User: The target is a NUDIX domain-containing protein from a Candidatus Aenigmatarchaeota archaeon: MKIPRIVASVILKKENKILLVKEVLEDFNEHWIFPGGGVDFGETIFDAAKREVKEEIGLDIEIKEFLGFKEAIFPKYDYHTLIFFFMAEPLNNKIIKSDKILDARYFTKEEIKNLKLVQSAEWILEDVYKKGILG

The starting minibinder is: SELAERLEEVLEESGDDAEKMISRAAALFKADGSDEGAELLEALRDARRVLRGPKDVRAFLENIIEQLRAQ

Backbone model:
């Protein structure tokens, strides 16, 4: 049975900066992405967001706002994913990258303009900017 | 198709190493240079966030092979 996959993605804000990560895998490490990942059966989407950030970069977070969702649908390849975006704040400051994360950094709005971003990150950042989350 | 054959070779050579399957499939799609290759690379990038272990990765890539051969 084919069902949509669900991703929780986190816009982690500290002061006027947001955190982005680069993956280790060479063909994906040119682009920055928000931390996050798949929702496991039996967990809430909020718990998935918290778990994924903790696993990837070692931070505990407090979710502050649901920002929206994006669908990635490629019927030709039987691919369907719902990506939910949350704004959150860190509860601790020490980043401890997993072996799947090449880099994890906080960026100002100005610095983000010079980054290569995955499409979903570009998409949600328009809403982030319109809402004044980064000033 | 030619891309389907090359992807099948990737799966054969990678065994049950999920990371190897993903990295070699990504390299193949990137090197393809076509709009289809670019779409597949983006689909793989999104999917890897939700794929759990080598069985899930293999099933995803085998489905891509099947769809490419249906063209």
């Amino acid at each position: 049975m084919k069902i949509p996959r669900i991703v929780a993605s986190v816009i982690l804000k500290k002061e006027n900066k947001i955190l982005l990560v680069k993956e280790v895998l060479e063909d994906f490490n040119e682009h920055w992405i928000f931390p996050g990942g798949g929702v496991d059966f039996g967990e809430t989407i909020f718990d998935a967001a918290k778990r994924e950030v903790k696993e990837e970069i070692g931070l505990d977070i407090e979710i502050k706002e649901f920002l929206g969702f994006k669908e990635a649908i490629f019927p030709k390849y039987d691919y369907h994913t719902l990506i939910f975006f949350f704004m959150a704040e860190p509860l601790n400051n020490k980043i401890i990258k997993s072996d799947k994360i090449l880099d994890a950094r906080y960026f100002t709005k100005e610095e983000i303009k010079n980054l290569k971003l995955v499409q979903s990150a570009e998409w949600i950042l328009e809403d982030v900017y319109k809402k004044g989350i980064l000033g | 198709s030619e891309l389907a054959e090359r992807l099948e070779e990737v799966l054969e050579e990678s065994g049950d190493d999920a990371e190897k399957m993903i990295s070699r499939a990504a390299a193949l799609f990137k090197a393809d240079g076509s709009d289809e290759g670019a779409e597949l690379l983006e689909a793989l990038r999104d999917a890897r966030r939700v794929l759990r272990g080598p069985k899930d990765v293999r099933a995803f890539l085998e489905n891509i092979i099947e769809q490419l051969r249906a063209q």

Where does it sit?

Expert: Binder helix 2 lies against the target loop carrying Asp27 and Phe28, helix 3 reaches the strand around target Gly36, and helix 4 meets target Tyr77 and Tyr79. All structures and effects here are computed, with no experimental confirmation.

User: What happens with I22N, S23Y and I64M?

Expert: Binder Ile22 and Ser23 graze the target loop around Leu25, while binder Ile64 rests on target Tyr77. The edits are predicted to destabilize the complex. No reliable pose emerges, and their separate effects are unknown.

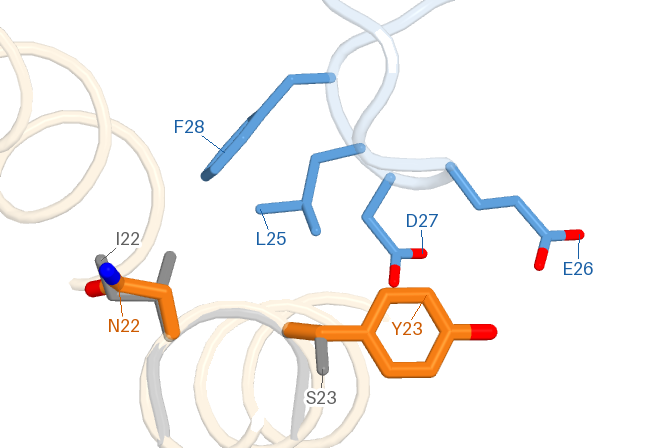
I22N and S23Y are overlaid on the earlier pose near target Leu25 to Phe28, with old side chains gray, new ones orange and target residues blue. Here and below, any dashes link polar atoms that lie close in one sampled model; the text counts only contacts that most of the models share.

User: What about R48P?

Expert: Binder Arg48, in helix 3, forms a salt bridge with target Glu23 and leans on Leu25 and Phe28. The predicted effect is negative, and the binder's placement becomes uncertain. Proline cannot make that bridge and probably distorts the helix.

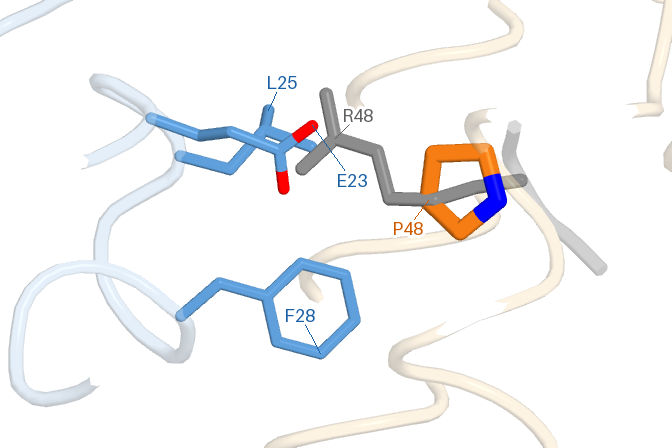
R48P is shown with target Glu23, Leu25 and Phe28.

User: And I22V?

Expert: Binder Ile22 only brushes target Leu25 and Phe28. Predicted stability is about the same, so the start remains the best design so far. Valine still grazes Leu25, suggesting that the missing methyl group contributes little.

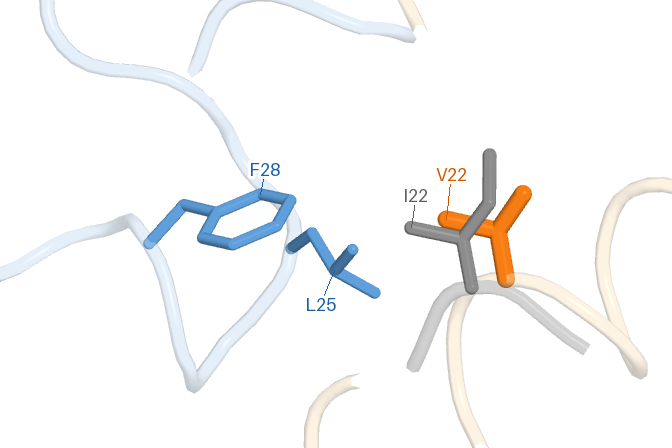
I22V appears beside target Leu25 and Phe28.

User: What does L40Y do?

Expert: Binder Leu40, in helix 3, sits against target Tyr77. Tyrosine is predicted to destabilize the complex. There is no dependable pose, but its larger, rigid ring may not fit where leucine does.

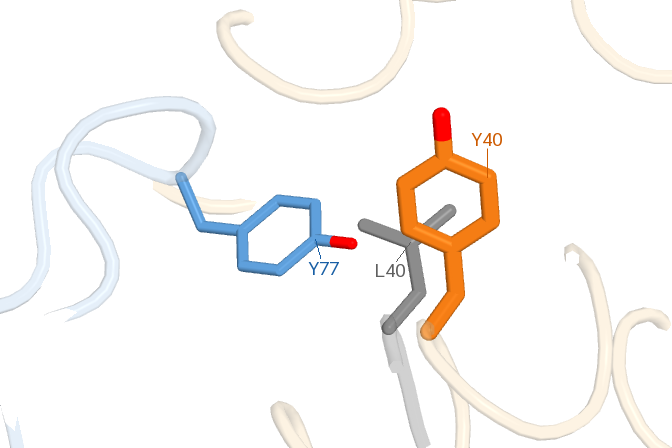
L40Y is drawn next to target Tyr77.

User: How about A27V, R49K and Q71T?

Expert: Binder Ala27 skims target Asp27, and binder Gln71 touches target Lys76. Binder Arg49 lies against target Ile33 and hydrogen-bonds to the backbone of Phe34 and Gly36. This design has a negative predicted effect and no settled pose. Lysine may fail to reproduce the hydrogen bonds of arginine's branched tip, though that edit is not isolated.

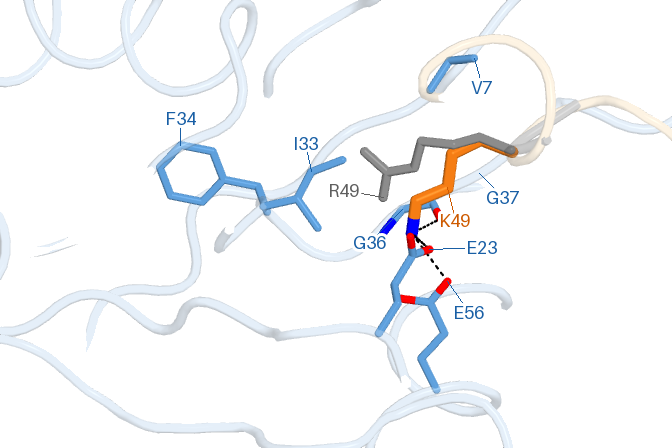
R49K is shown among target residues including Ile33, Phe34 and Gly36.

User: What comes of R45F, V50S and Q67K?

Expert: Binder Arg45 contacts target Phe28 and Val118, binder Val50 meets target Arg5 and Gly38, and binder Gln67 touches target Lys76 and Tyr77. The predicted effect is neutral, and the edits are not kept. Phe45 covers target Leu25 and Phe28, Ser50 retains target Arg5, and Lys67 forms a salt bridge with target Asp78 while nearing the like-charged Lys2. Binder Lys30 loses its salt bridges, so gains and losses may cancel.

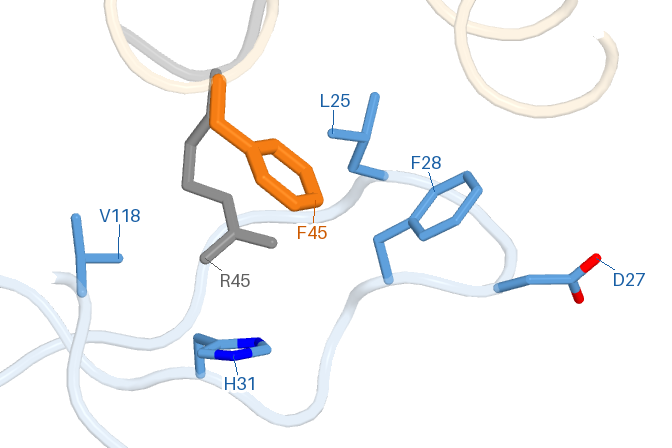
R45F appears with target Leu25, Phe28 and Val118.

User: And V50Y?

Expert: Binder Val50 sits at the end of helix 3, against target Arg5 and Gly38. The edit is predicted to destabilize the complex, leaving no trustworthy pose. An aromatic ring is plausibly too bulky so near the target's strands.

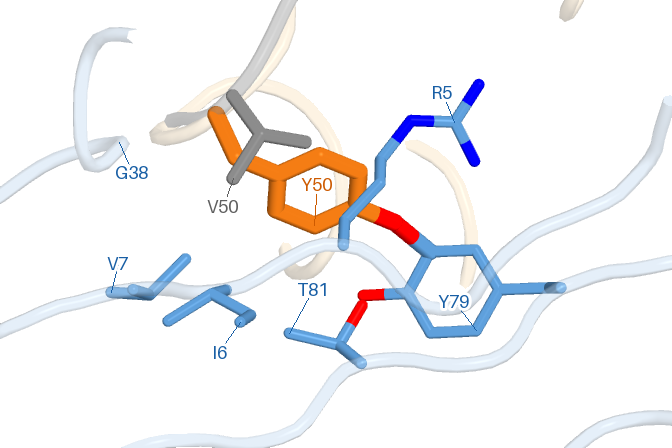
V50Y is shown near target Arg5, Gly38, Tyr79 and Thr81.

User: What about A59K?

Expert: Binder Ala59, in helix 4, has no consistent target contact. The prediction is essentially unchanged, so alanine stays. Lysine finds no lasting partner either, which probably explains the result.

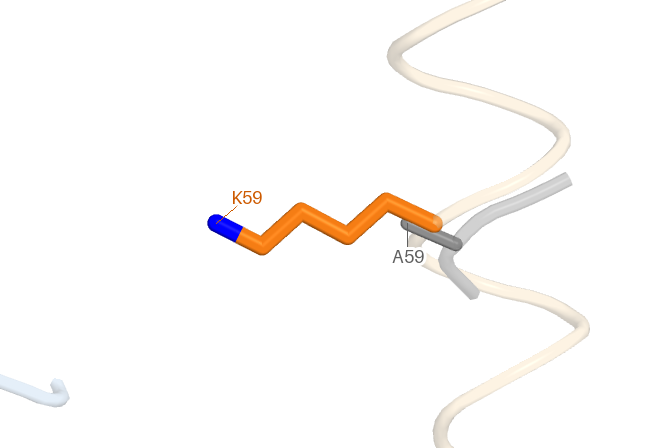
A59K is shown with no target residue close enough to draw.

User: How does V50L fare?

Expert: This again replaces the binder valine touching target Arg5 and Gly38. The predicted effect is negative, with an uncertain pose. Since leucine and tyrosine both do worse, while serine appears in a neutral combination, space here seems limited.

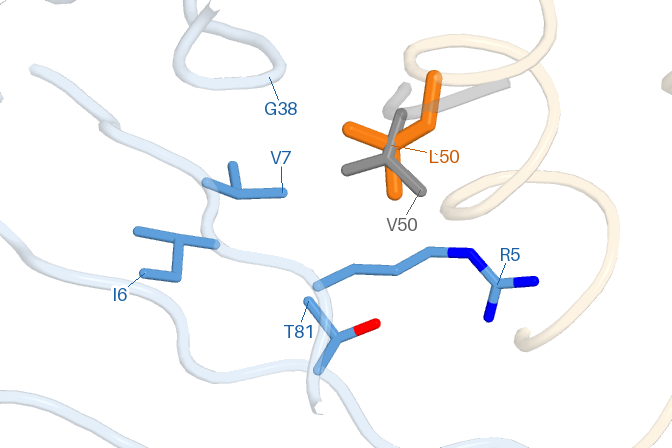
V50L is drawn with target Arg5, Val7, Gly38 and Thr81.

User: What happens with D46F?

Expert: Binder Asp46, in helix 3, rests against target Tyr79. Phenylalanine is predicted to stabilize the complex, making this the best design so far. Phe46 nestles among target Ala72, Phe74, Tyr79, Ile83, Gln119 and Trp123, and its backbone hydrogen-bonds to Tyr79. This largely nonpolar pocket likely suits an aromatic ring better than a short carboxylate, which is costly to remove from water.

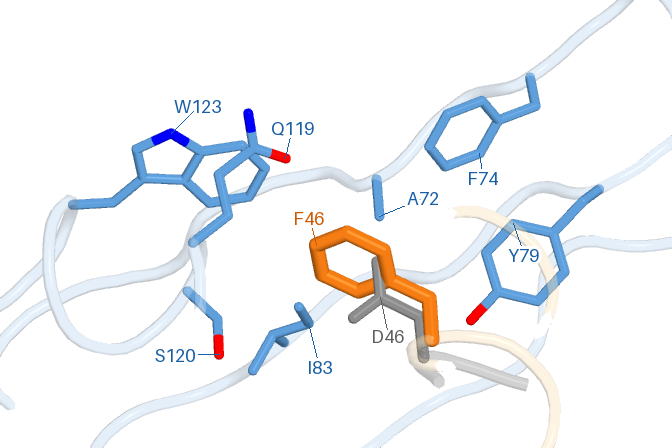
D46F appears among target Ala72, Phe74, Tyr79, Ile83 and Trp123.

User: And R45Q on that design?

Expert: Binder Arg45 lies against target Phe28 and Val118. Predicted stability hardly moves, and the edit is dropped. Glutamine keeps both contacts, suggesting that positive charge is dispensable here.

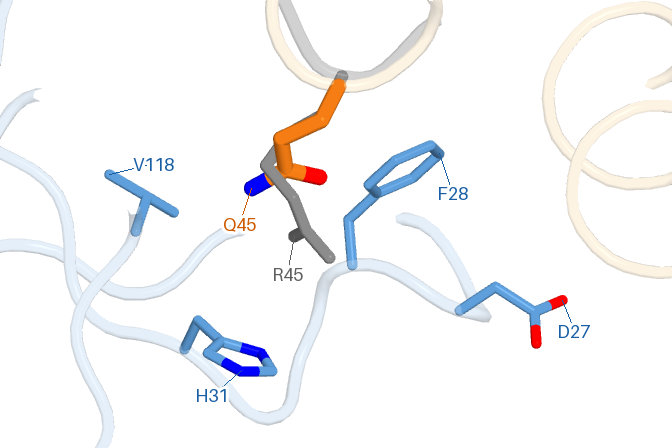
R45Q is shown with target Phe28, His31 and Val118.

User: What do A27P, A43Y and F46A do?

Expert: Binder Ala27 grazes target Asp27, binder Ala43 touches target Phe74, and binder Phe46 fills the pocket. The predicted effect is strongly negative, with no reliable pose. Emptying the pocket is a likely cause, but proline in helix 2 or crowding by tyrosine could contribute.

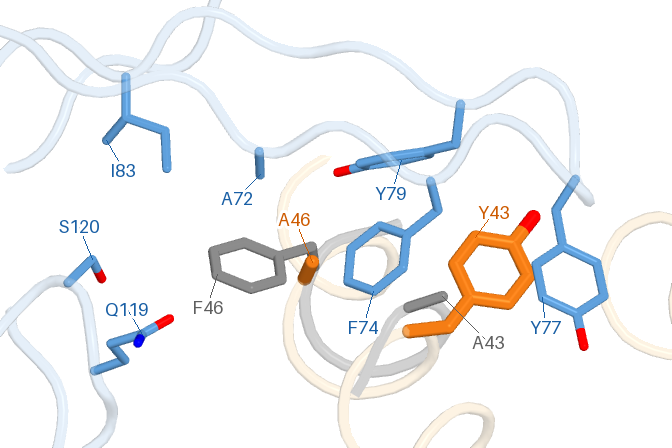
F46A and A43Y are drawn near target Phe74, Tyr77, Tyr79 and Ile83.

User: How about E42L?

Expert: Binder Glu42, in helix 3, leans on target Phe74. The edit is predicted to be neutral and is not carried forward. Leucine touches the same ring, while contacts around target Leu25 to Phe28 are both gained and lost. Extra hydrophobicity here apparently adds little.

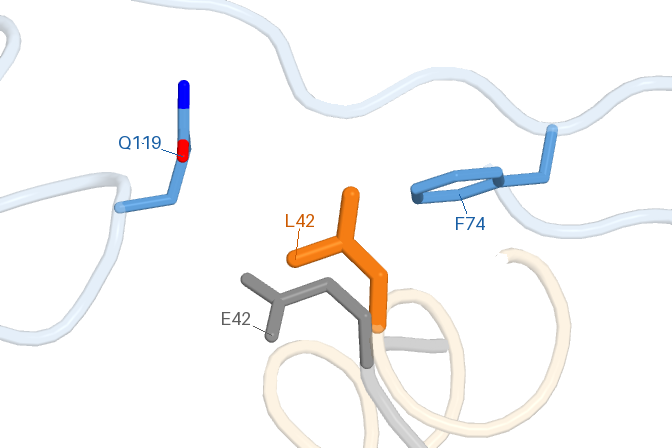
E42L appears beside target Phe74 and Gln119.

User: What about Q67K alone?

Expert: In the best design so far, binder Gln67 only skims target Lys76 and Tyr77. Lysine is predicted to stabilize the complex greatly, and it is kept. From helix 4, it lies along target Tyr77 and forms a salt bridge with Asp78, which probably outweighs repulsion from target Lys2. The earlier neutral combination has this bridge too, so its other edits may mask the benefit, or the benefit may depend on binder Phe46.

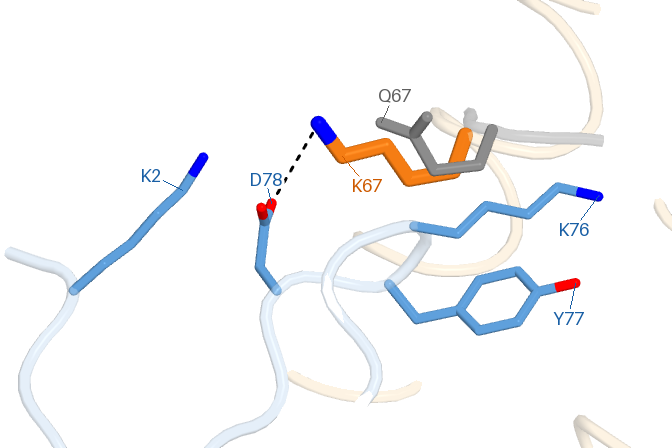
Q67K is shown with target Lys2, Lys76, Tyr77 and Asp78.

User: And A26Y, A27L and R48S?

Expert: Binder Ala26 touches target Phe28, binder Ala27 brushes target Asp27, and binder Arg48 pairs with target Glu23 while contacting Phe28. Together the edits are predicted to destabilize the complex. Tyr26 keeps target Phe28, Leu27 has no steady partner, and Ser48 just reaches target Leu25. Binder Arg49 takes over the Glu23 bridge, but binder Leu41 and Leu44 lose target Phe28. Poorer packing around that ring may be responsible, though no single edit can be blamed.

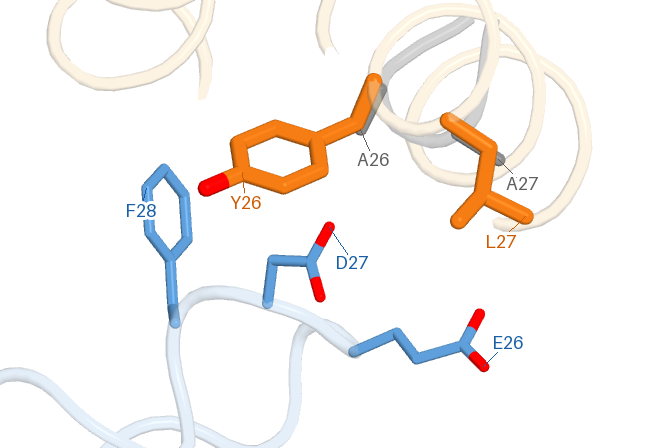
A26Y and A27L appear beside target Glu26, Asp27 and Phe28.

User: What comes of E19M, A43L and I64T?

Expert: Binder Glu19 forms a salt bridge with target Lys100, binder Ala43 meets target Phe74, and binder Ile64 rests on target Tyr77. The predicted effect is positive, and all three are kept. Met19 touches target Leu25, Leu43 spans target Phe74, Tyr77 and Tyr79, and Thr64 retains Tyr77. Broader nonpolar packing may outweigh the lost bridge and the tyrosine contacts that binder Glu39 and Phe60 give up, but the credit belongs to the combination.

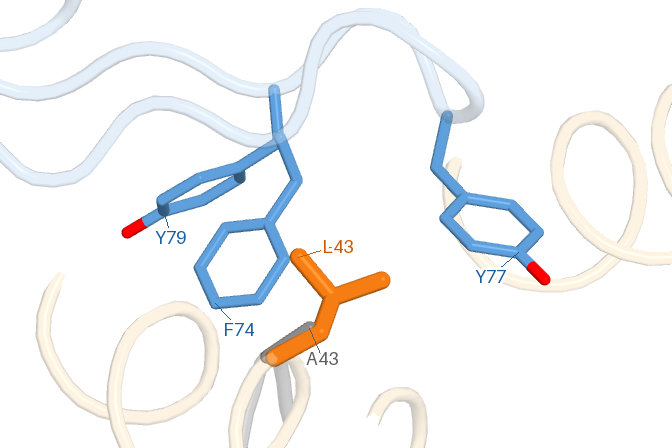
A43L is drawn with target Phe74, Tyr77 and Tyr79.

User: Which design is best overall?

Expert: The one carrying E19M, A43L, D46F, I64T and Q67K, whose confidently modelled complex is predicted to be far more stable than the starting one: SELAERLEEVLEESGDDAMKMISRAAALFKADGSDEGAELLELLRFARRVLRGPKDVRAFLENTIEKLRAQ

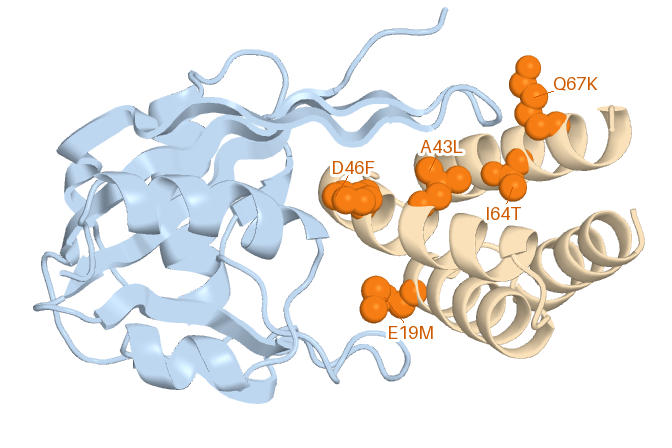
The whole complex shows the target in pale blue and the binder in pale orange, with side chains that differ from the start as orange spheres.

User: What does this target want from a binder?

Expert: The predictions most clearly favor an aromatic ring at binder position 46, in the pocket lined by target Phe74, Ile83 and Trp123, together with lysine at binder position 67, beside target Asp78. Binder Met19, Leu43 and Thr64 are favored as a group.

They also favor keeping binder Leu40 against target Tyr77, binder Arg48 at target Glu23 and Phe28, and, less certainly, binder Arg49 along the target backbone. The single edits at binder positions 22, 42, 45 and 59 make little predicted difference. What they disfavor is leucine or tyrosine in place of binder Val50, tyrosine at position 40, and proline within the contacting helices.